# Designing a minibinder against a Roadblock/LC7 domain

We start with a 92-residue minibinder that lays its first strand alongside a strand of its target, a Roadblock/LC7 domain-containing protein from Halobacteriales. Every structure and outcome here is computed, with no binding measurement behind it.

Target sequence: MDETREEFVDELRSRVGPALRGVTIYDDGEYRSLYERDDVEGRYESADLRRLHRESLLGDGAREDAENVLRTGRLNVAIYAFDQAVLLQFPAEPGALFVHFDDEAVPLLAVVEQCSQWLER

Starting binder: SKKKFEPILLQLFKSEKDGKPRYLVTLELVGEDNGKREIALLPIAVLTSVDGEVVEEKFIDPEEIKEIIETTEDPDEFEEIALELYDKLLNN

In silico complex, binder last:
């Protein structure tokens, strides 16, 4: 793992604390775990993330229409709420970033902004 | 055939207001028409943030959102409603 990815994970762990379950990137056709909490090791299987990634891409046309017609701004993040967890999916060229954490009092917009700023670098 | 749209996720679209990040919160809905999946986006809130904290917010009444989802059958109608909601959230 390169130095910038390591720094990003460290900062994210500092902000989210023990609620952080995992951080995964899709890069060069592969899903790579940058961080996994011990109790959820192996929960980020490529097939599960590939399904969610594909489902997000299926909405690209509607998103383009919304951006062009509504002048809404650019898609920043998709948020999946599960029973006890939240998954963030950020579009990134040429891949994607997934951040998974417990459904607790996490500073959500701060996390979103941290991730977005890192991806823009 | 008649289709129903179901919500599946939230999406945030980022812009700026007075130099501050502004997020349009949209609900992504999935429906099926003649075996094809169709996607609609429905604006439900606008948030403005400073340093990751919400400092301004406006929401569409959840009961209004529920009624729109339950009664709207046509993707073109969803688009028209979305424009009306967007205007309601961002203007005046």
């Amino acid at each position: 793992m390169d130095e910038t990815r390591e720094e990003f994970v460290d900062e994210l762990r500092s902000r989210v604390g023990p609620a952080l379950r995992g951080v995964t990137i899709y890069d060069d056709g592969e899903y790579r775990s940058l961080y996994e909490r011990d109790d959820v090791e192996g929960r980020y299987e490529s097939a599960d993330l590939r399904r969610l990634h594909r489902e997000s891409l299926l909405g690209d046309g509607a998103r383009e229409d919304a951006e062009n017609v509504l002048r809404t701004g650019r898609l920043n993040v998709a948020i999946y709420a599960f029973d006890q967890a939240v998954l963030l999916q950020f579009p990134a060229e040429p891949g994607a970033l997934f951040v998974h954490f417990d459904d607790e009092a996490v500073p959500l917009l701060a996390v979103v902004e941290q991730c977005s700023q890192w991806l823009e670098r | 055939s008649k289709k129903k749209f179901e919500p599946i996720l939230l999406q945030l679209f980022k812009s700026e207001k007075d130099g501050k990040p502004r997020y349009l919160v949209t609900l992504e809905l999935v429906g099926e028409d003649n075996g094809k999946r169709e996607i609609a986006l429905l604006p439900i809130a606008v948030l403005t943030s400073v340093d990751g904290e919400v400092v301004e917010e406006k929401f569409i009444d959840p009961e209004e959102i529920k009624e729109i989802i339950e009664t709207t059958e046509d993707p073109d109608e969803f688009e028209e409603i979305a424009l009306e909601l967007y205007d309601k959230l961002l203007n005046n």

Binder Leu10, Leu12 and Lys14 form backbone hydrogen bonds along the target stretch from Arg74 to Ile79. On one flank, the binder's second helix meets target Leu70 and Thr72. On the other, binder Tyr23, Ser49 and Gly52 meet the target helix carrying Glu113. Each candidate makes two swaps in the baseline, the best binder so far, and is compared with it.

1. With p.Leu41Glu and p.Gly52Leu, predicted affinity is lower, and we keep the start. Binder Leu52, in a loop, retains the backbone hydrogen bond to target Glu113 and adds packing on Ala110. Binder Glu41, in the third strand, grazes target Leu57 and Leu70. A charge beside those leucines may be costly, or the loop may need glycine's flexibility.

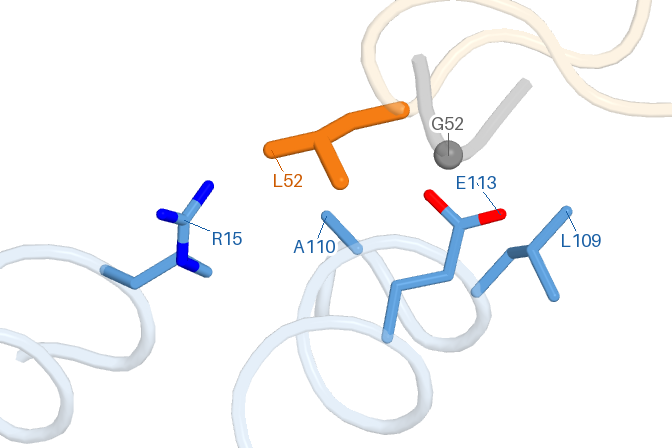
The p.Gly52Leu swap near target Ala110 and Glu113, with the old side chain gray, the new one orange and target residues blue. Only one of the repeated predictions is pictured each time, with dashes for its possible hydrogen bonds; the text follows the consensus of the predictions, so the two can differ.

2. The pair p.Phe13Asn and p.Leu83Phe is predicted to be neutral, so the baseline stays. In the first strand, binder Asn13 gives up the ring's contacts with target Arg63, Glu67 and Leu75 but hydrogen-bonds to the backbone of Gly73, perhaps an even trade. On the binder helix, Phe83 keeps target Leu70 and loses Val69.

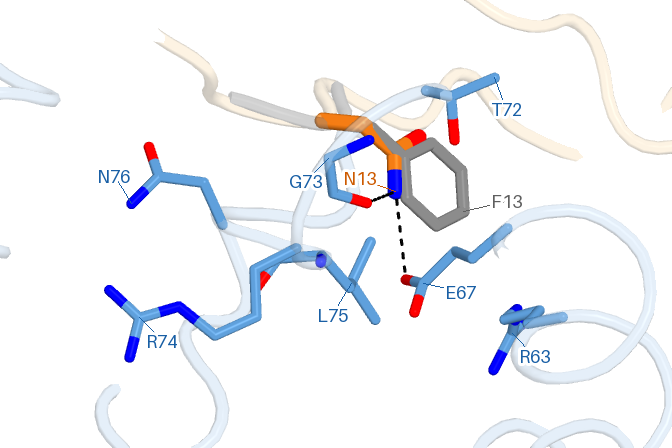
The p.Phe13Asn swap beside target Thr72, Gly73 and Arg74.

3. Combining p.Phe13Thr with p.Tyr86Arg is predicted to be beneficial, and both carry forward. Binder Thr13 replaces broad aromatic packing with a hydrogen bond to target Thr72, while still touching Gly73 and Arg74. A small hydroxyl plausibly suits this polar loop. Binder Arg86, on the helix, preserves tyrosine's bond to the backbone of target Leu70. We cannot separate their contributions.

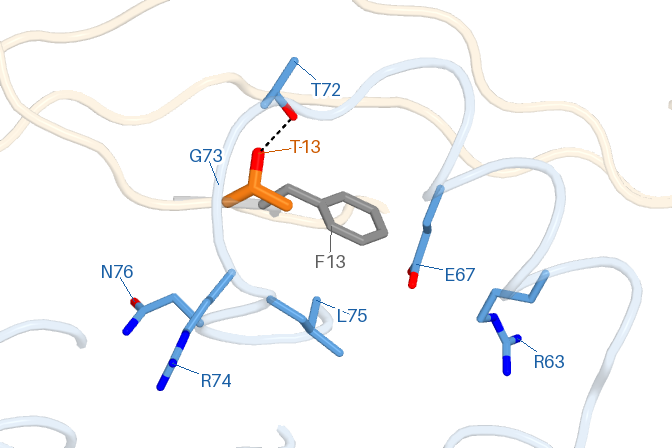
The p.Phe13Thr swap beside target Thr72, Gly73 and Arg74.

4. Next come p.Gln11Val and p.Ser49Arg, predicted to destabilize the complex greatly, and we keep neither. Binder Val11 touches target Leu75, as glutamine does. Binder Arg49, in the third strand, forms a salt bridge with target Glu113, but binder Gly52 loses its bonds to target Ala110 and Glu113. The long arginine may be displacing the loop.

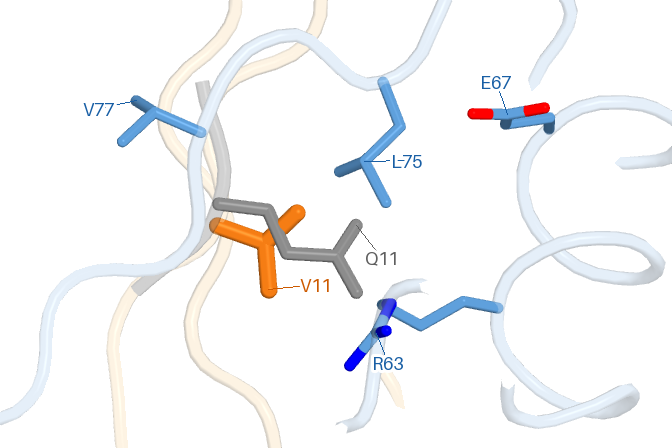
The p.Gln11Val swap near target Leu75 and Val77.

5. With p.Ile8Lys and p.Gln11Leu, predicted affinity is higher, giving a new baseline. Binder Leu11 reaches beyond target Leu75 to Ala78 and Arg63. Binder position 8 goes from brushing target Tyr80 to having no stable contact. Leucine filling a largely nonpolar patch is the likelier explanation, though neither swap is tested alone.

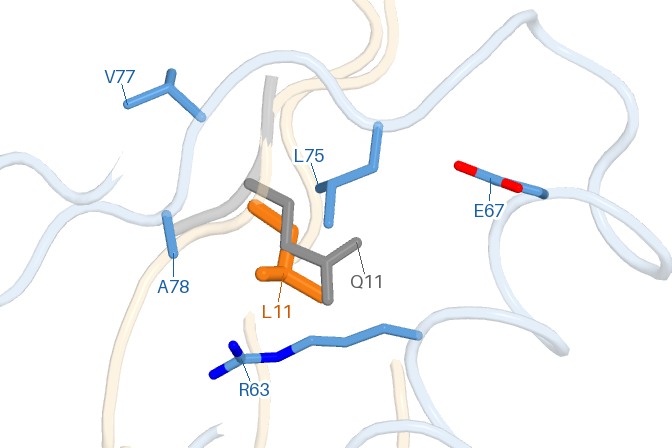
The p.Gln11Leu swap among target Arg63, Leu75 and Ala78.

6. Together, p.Leu12Met and p.Thr13Pro are predicted to be highly deleterious, and the baseline holds. Binder position 12 loses its backbone bonds to target Asn76 and Val77, and binder Leu10 loses its bond to target Ile79. The hydrogen bond from binder position 13 to target Thr72 also disappears. Proline lacks an amide hydrogen and fits strands poorly, so it probably disrupts the pairing.

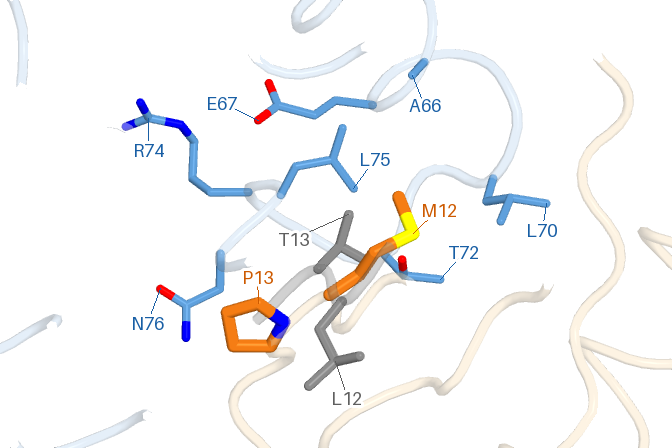
The p.Leu12Met and p.Thr13Pro swaps near target Leu70, Leu75 and Asn76.

7. The candidate with p.Leu10Val and p.Ile39Val leaves predicted affinity about the same and is not adopted. Binder Val10 keeps the backbone bond to target Ile79 and adds packing there, while binder Val39 still touches target Ala62. Both positions seem to tolerate a smaller hydrophobic side chain.

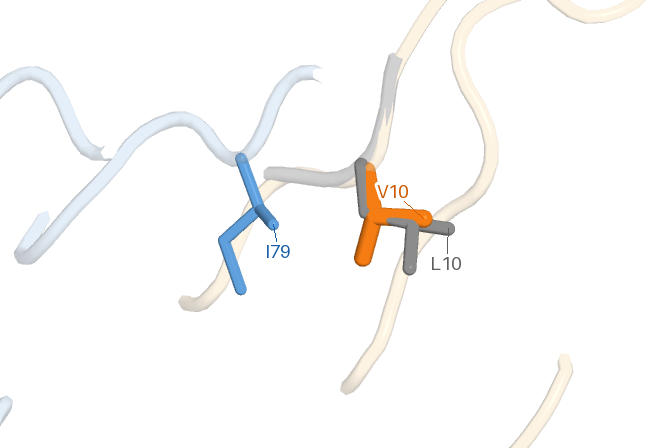
The p.Leu10Val swap beside target Ile79.

8. For p.Leu12Ile with p.Arg86Met, predicted affinity is much lower, so both are dropped. Binder Ile12 keeps leucine's contacts. Binder Met86 still touches target Thr72 but loses packing on Leu70 and hydrogen bonds to the backbone of Val69 and Leu70. Methionine's side chain cannot donate such bonds, which may explain the loss, although isoleucine could contribute.

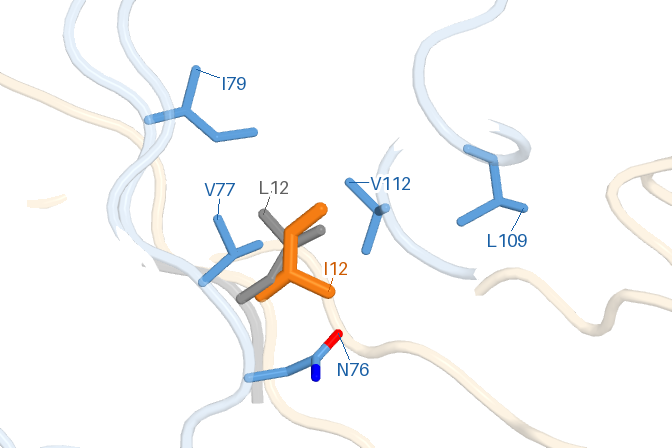
The p.Leu12Ile swap near target Asn76, Val77 and Ile79.

9. The swaps p.Thr26Tyr and p.Arg86Gln are predicted to stabilize the complex, and both join the baseline. In the binder's second strand, Thr26 only skims target Leu70, whereas tyrosine rests against it and hydrogen-bonds to target Thr72. A ring with a hydroxyl seems well matched to these neighbors. Binder Gln86 gives up some of arginine's contacts but keeps the bond to target Leu70's backbone. The credit belongs to the pair.

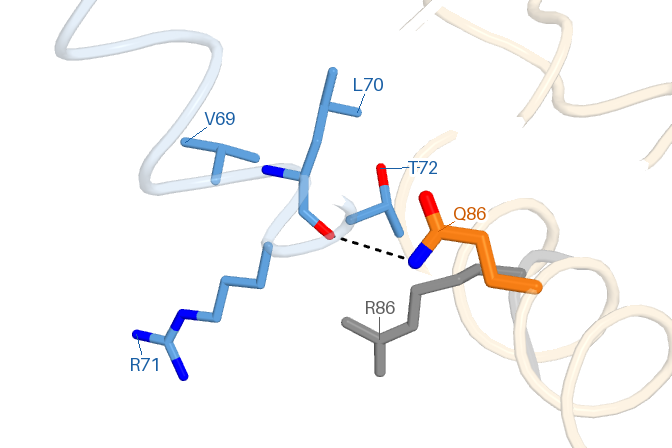
The p.Arg86Gln swap beside target Leu70 and Thr72.

10. Now take p.Tyr23Lys and p.Glu28Tyr, which are predicted to be very harmful and are discarded. The complex has no reliable modelled arrangement, so we can read only the old contacts. Binder Tyr23 lies against target Leu109 and hydrogen-bonds to Glu113, while binder Glu28 hardly reaches target Leu57. Losing that ring is therefore the stronger suspect.

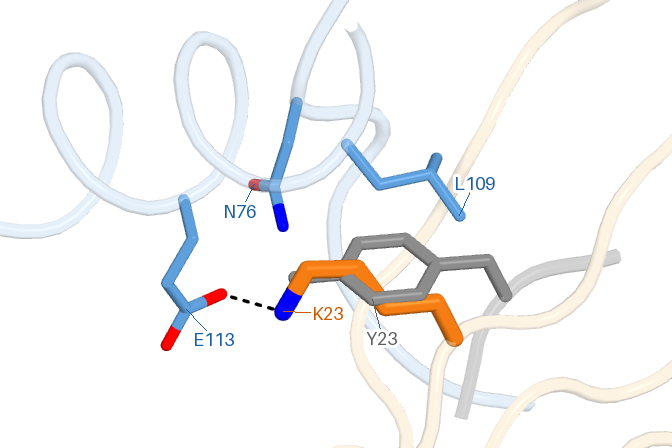
The p.Tyr23Lys swap near target Leu109 and Glu113.

11. With p.Leu24Tyr and p.Glu28Ile, predicted affinity is lower, and the baseline stands. Binder position 24 still packs against target Thr72, and binder position 28 still grazes target Leu57, so these contacts do not explain the result. Elsewhere, binder Leu11 and Leu41 lose target Leu57, hinting at a shift in fit.

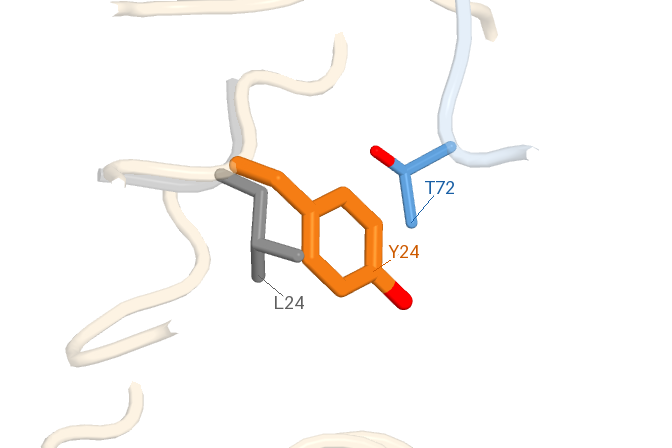
The p.Leu24Tyr swap beside target Thr72.

12. Introducing p.Gly52Trp and p.Glu79Val is predicted to be strongly deleterious, so neither stays. Binder Trp52 spreads over target Ala110, Glu113, Gln114 and Gln117, but lacks glycine's backbone bond to Ala110. Binder position 79 has no lasting target contact before or after. A close backbone approach may matter more here than added surface.

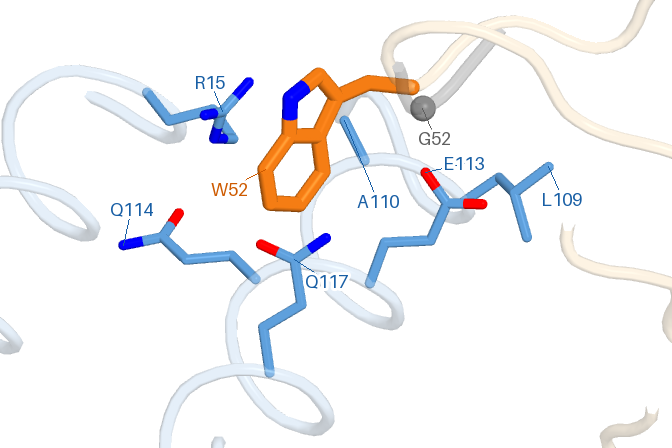
The p.Gly52Trp swap near target Ala110, Glu113, Gln114 and Gln117.

13. Pairing p.Leu10Val with p.Leu11Asp gives far lower predicted affinity, and we set it aside. No dependable pose emerges. In the baseline, binder Leu11 sits among target Leu57, Leu58, Leu75 and Ala78. Since the valine swap appears harmless in candidate 7, the probable cause is aspartate's charge in this nonpolar patch.

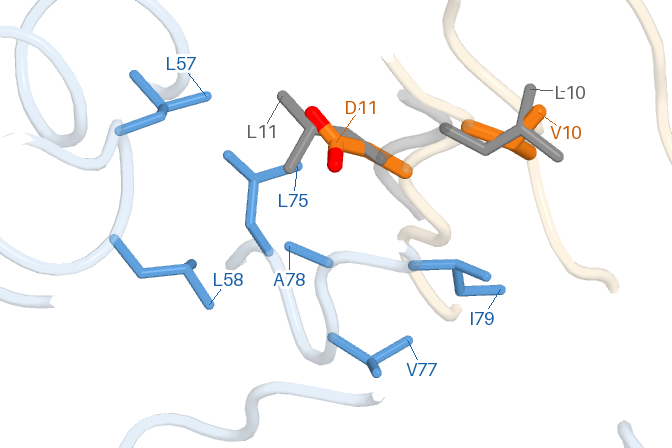
The p.Leu11Asp and p.Leu10Val swaps near target Leu57, Leu58, Leu75 and Ile79.

14. The combination of p.Tyr23Phe and p.Ser49Asn is predicted to destabilize the complex severely and is not kept. Both new side chains touch target Leu109, but binder positions 23, 49 and 52 all lose their hydrogen bonds to target Glu113. A new salt bridge from binder Lys14 to that glutamate apparently cannot replace the network.

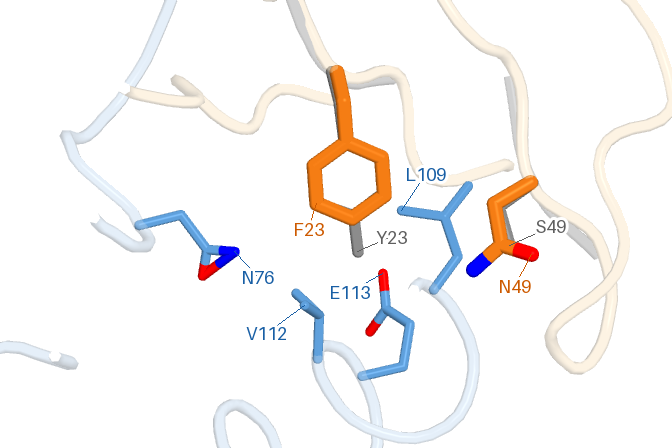
The p.Tyr23Phe and p.Ser49Asn swaps beside target Leu109 and Glu113.

15. With p.Thr13Asp and p.Tyr23Asn, predicted affinity is much lower, leaving the baseline unchanged. The binder cannot be placed with confidence. The swaps remove the hydroxyls that bond to target Thr72 and Glu113, along with the ring against target Leu109, so both flanks may suffer at once.

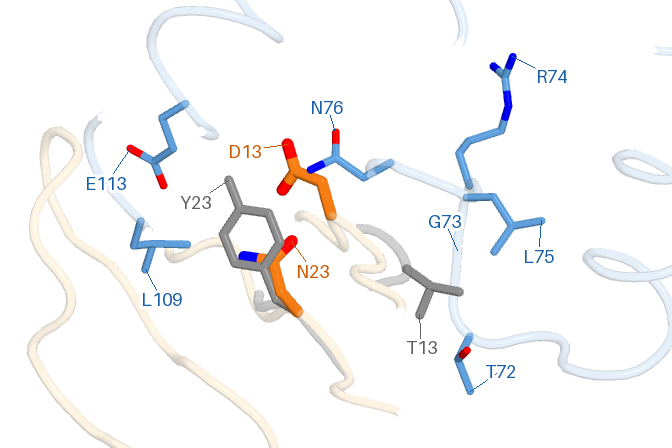
The p.Thr13Asp and p.Tyr23Asn swaps laid onto the baseline's pose, near target Thr72, Leu109 and Glu113.

16. The swaps p.Tyr26Ile and p.Gly52Trp are predicted to be very harmful, and neither is retained. Binder Ile26 keeps the packing on target Leu70 but loses the hydrogen bond to Thr72. Binder Trp52 touches target Arg15 and Ala110, but glycine's backbone bonds to target Ala110 and Glu113 are gone. Either loss could account for the drop.

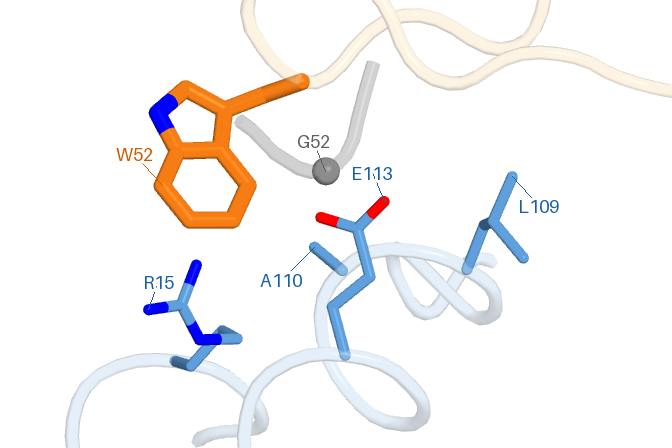
The p.Gly52Trp swap near target Arg15, Ala110 and Glu113.

Candidate 9 ranks best in this series, with far higher predicted affinity than the start and a confidently modelled interface. Relative to the start, it carries p.Ile8Lys, p.Gln11Leu, p.Phe13Thr, p.Thr26Tyr and p.Tyr86Gln.

Final binder: SKKKFEPKLLLLTKSEKDGKPRYLVYLELVGEDNGKREIALLPIAVLTSVDGEVVEEKFIDPEEIKEIIETTEDPDEFEEIALELQDKLLNN

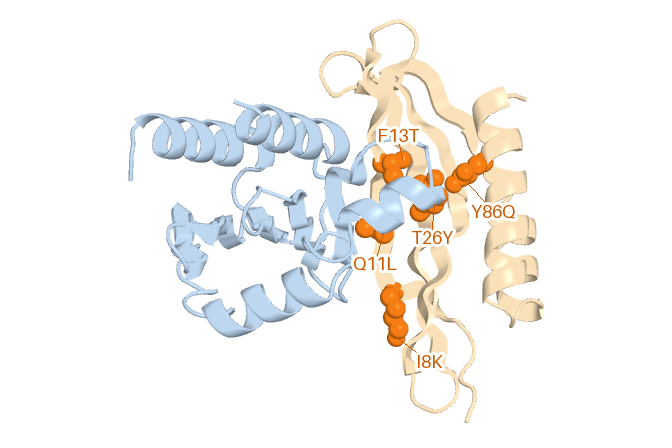
The whole final complex, with the target pale blue, the binder pale orange and side chains that differ from the start as orange spheres.

So what does this target want? Bearing in mind that every swap comes with a partner, the predictions favor an intact binder strand, paired with the target through positions 10, 12 and 14. Along it, they favor leucine at 11 for the nonpolar patch around target Leu75, and threonine at 13 for target Thr72. Binder positions 10 and 39 appear to accept valine.

Beside target Leu70 and Thr72, they favor tyrosine at binder position 26 and a hydrogen-bond donor, such as glutamine, at 86. Around target Glu113, they favor the hydroxyls of binder Tyr23 and Ser49, with Gly52 bringing the loop's backbone close. They argue against proline in the binder's pairing strand, a negative charge at 11, bulk at 49 or 52, and trading these hydrogen bonds for extra packing or a salt bridge.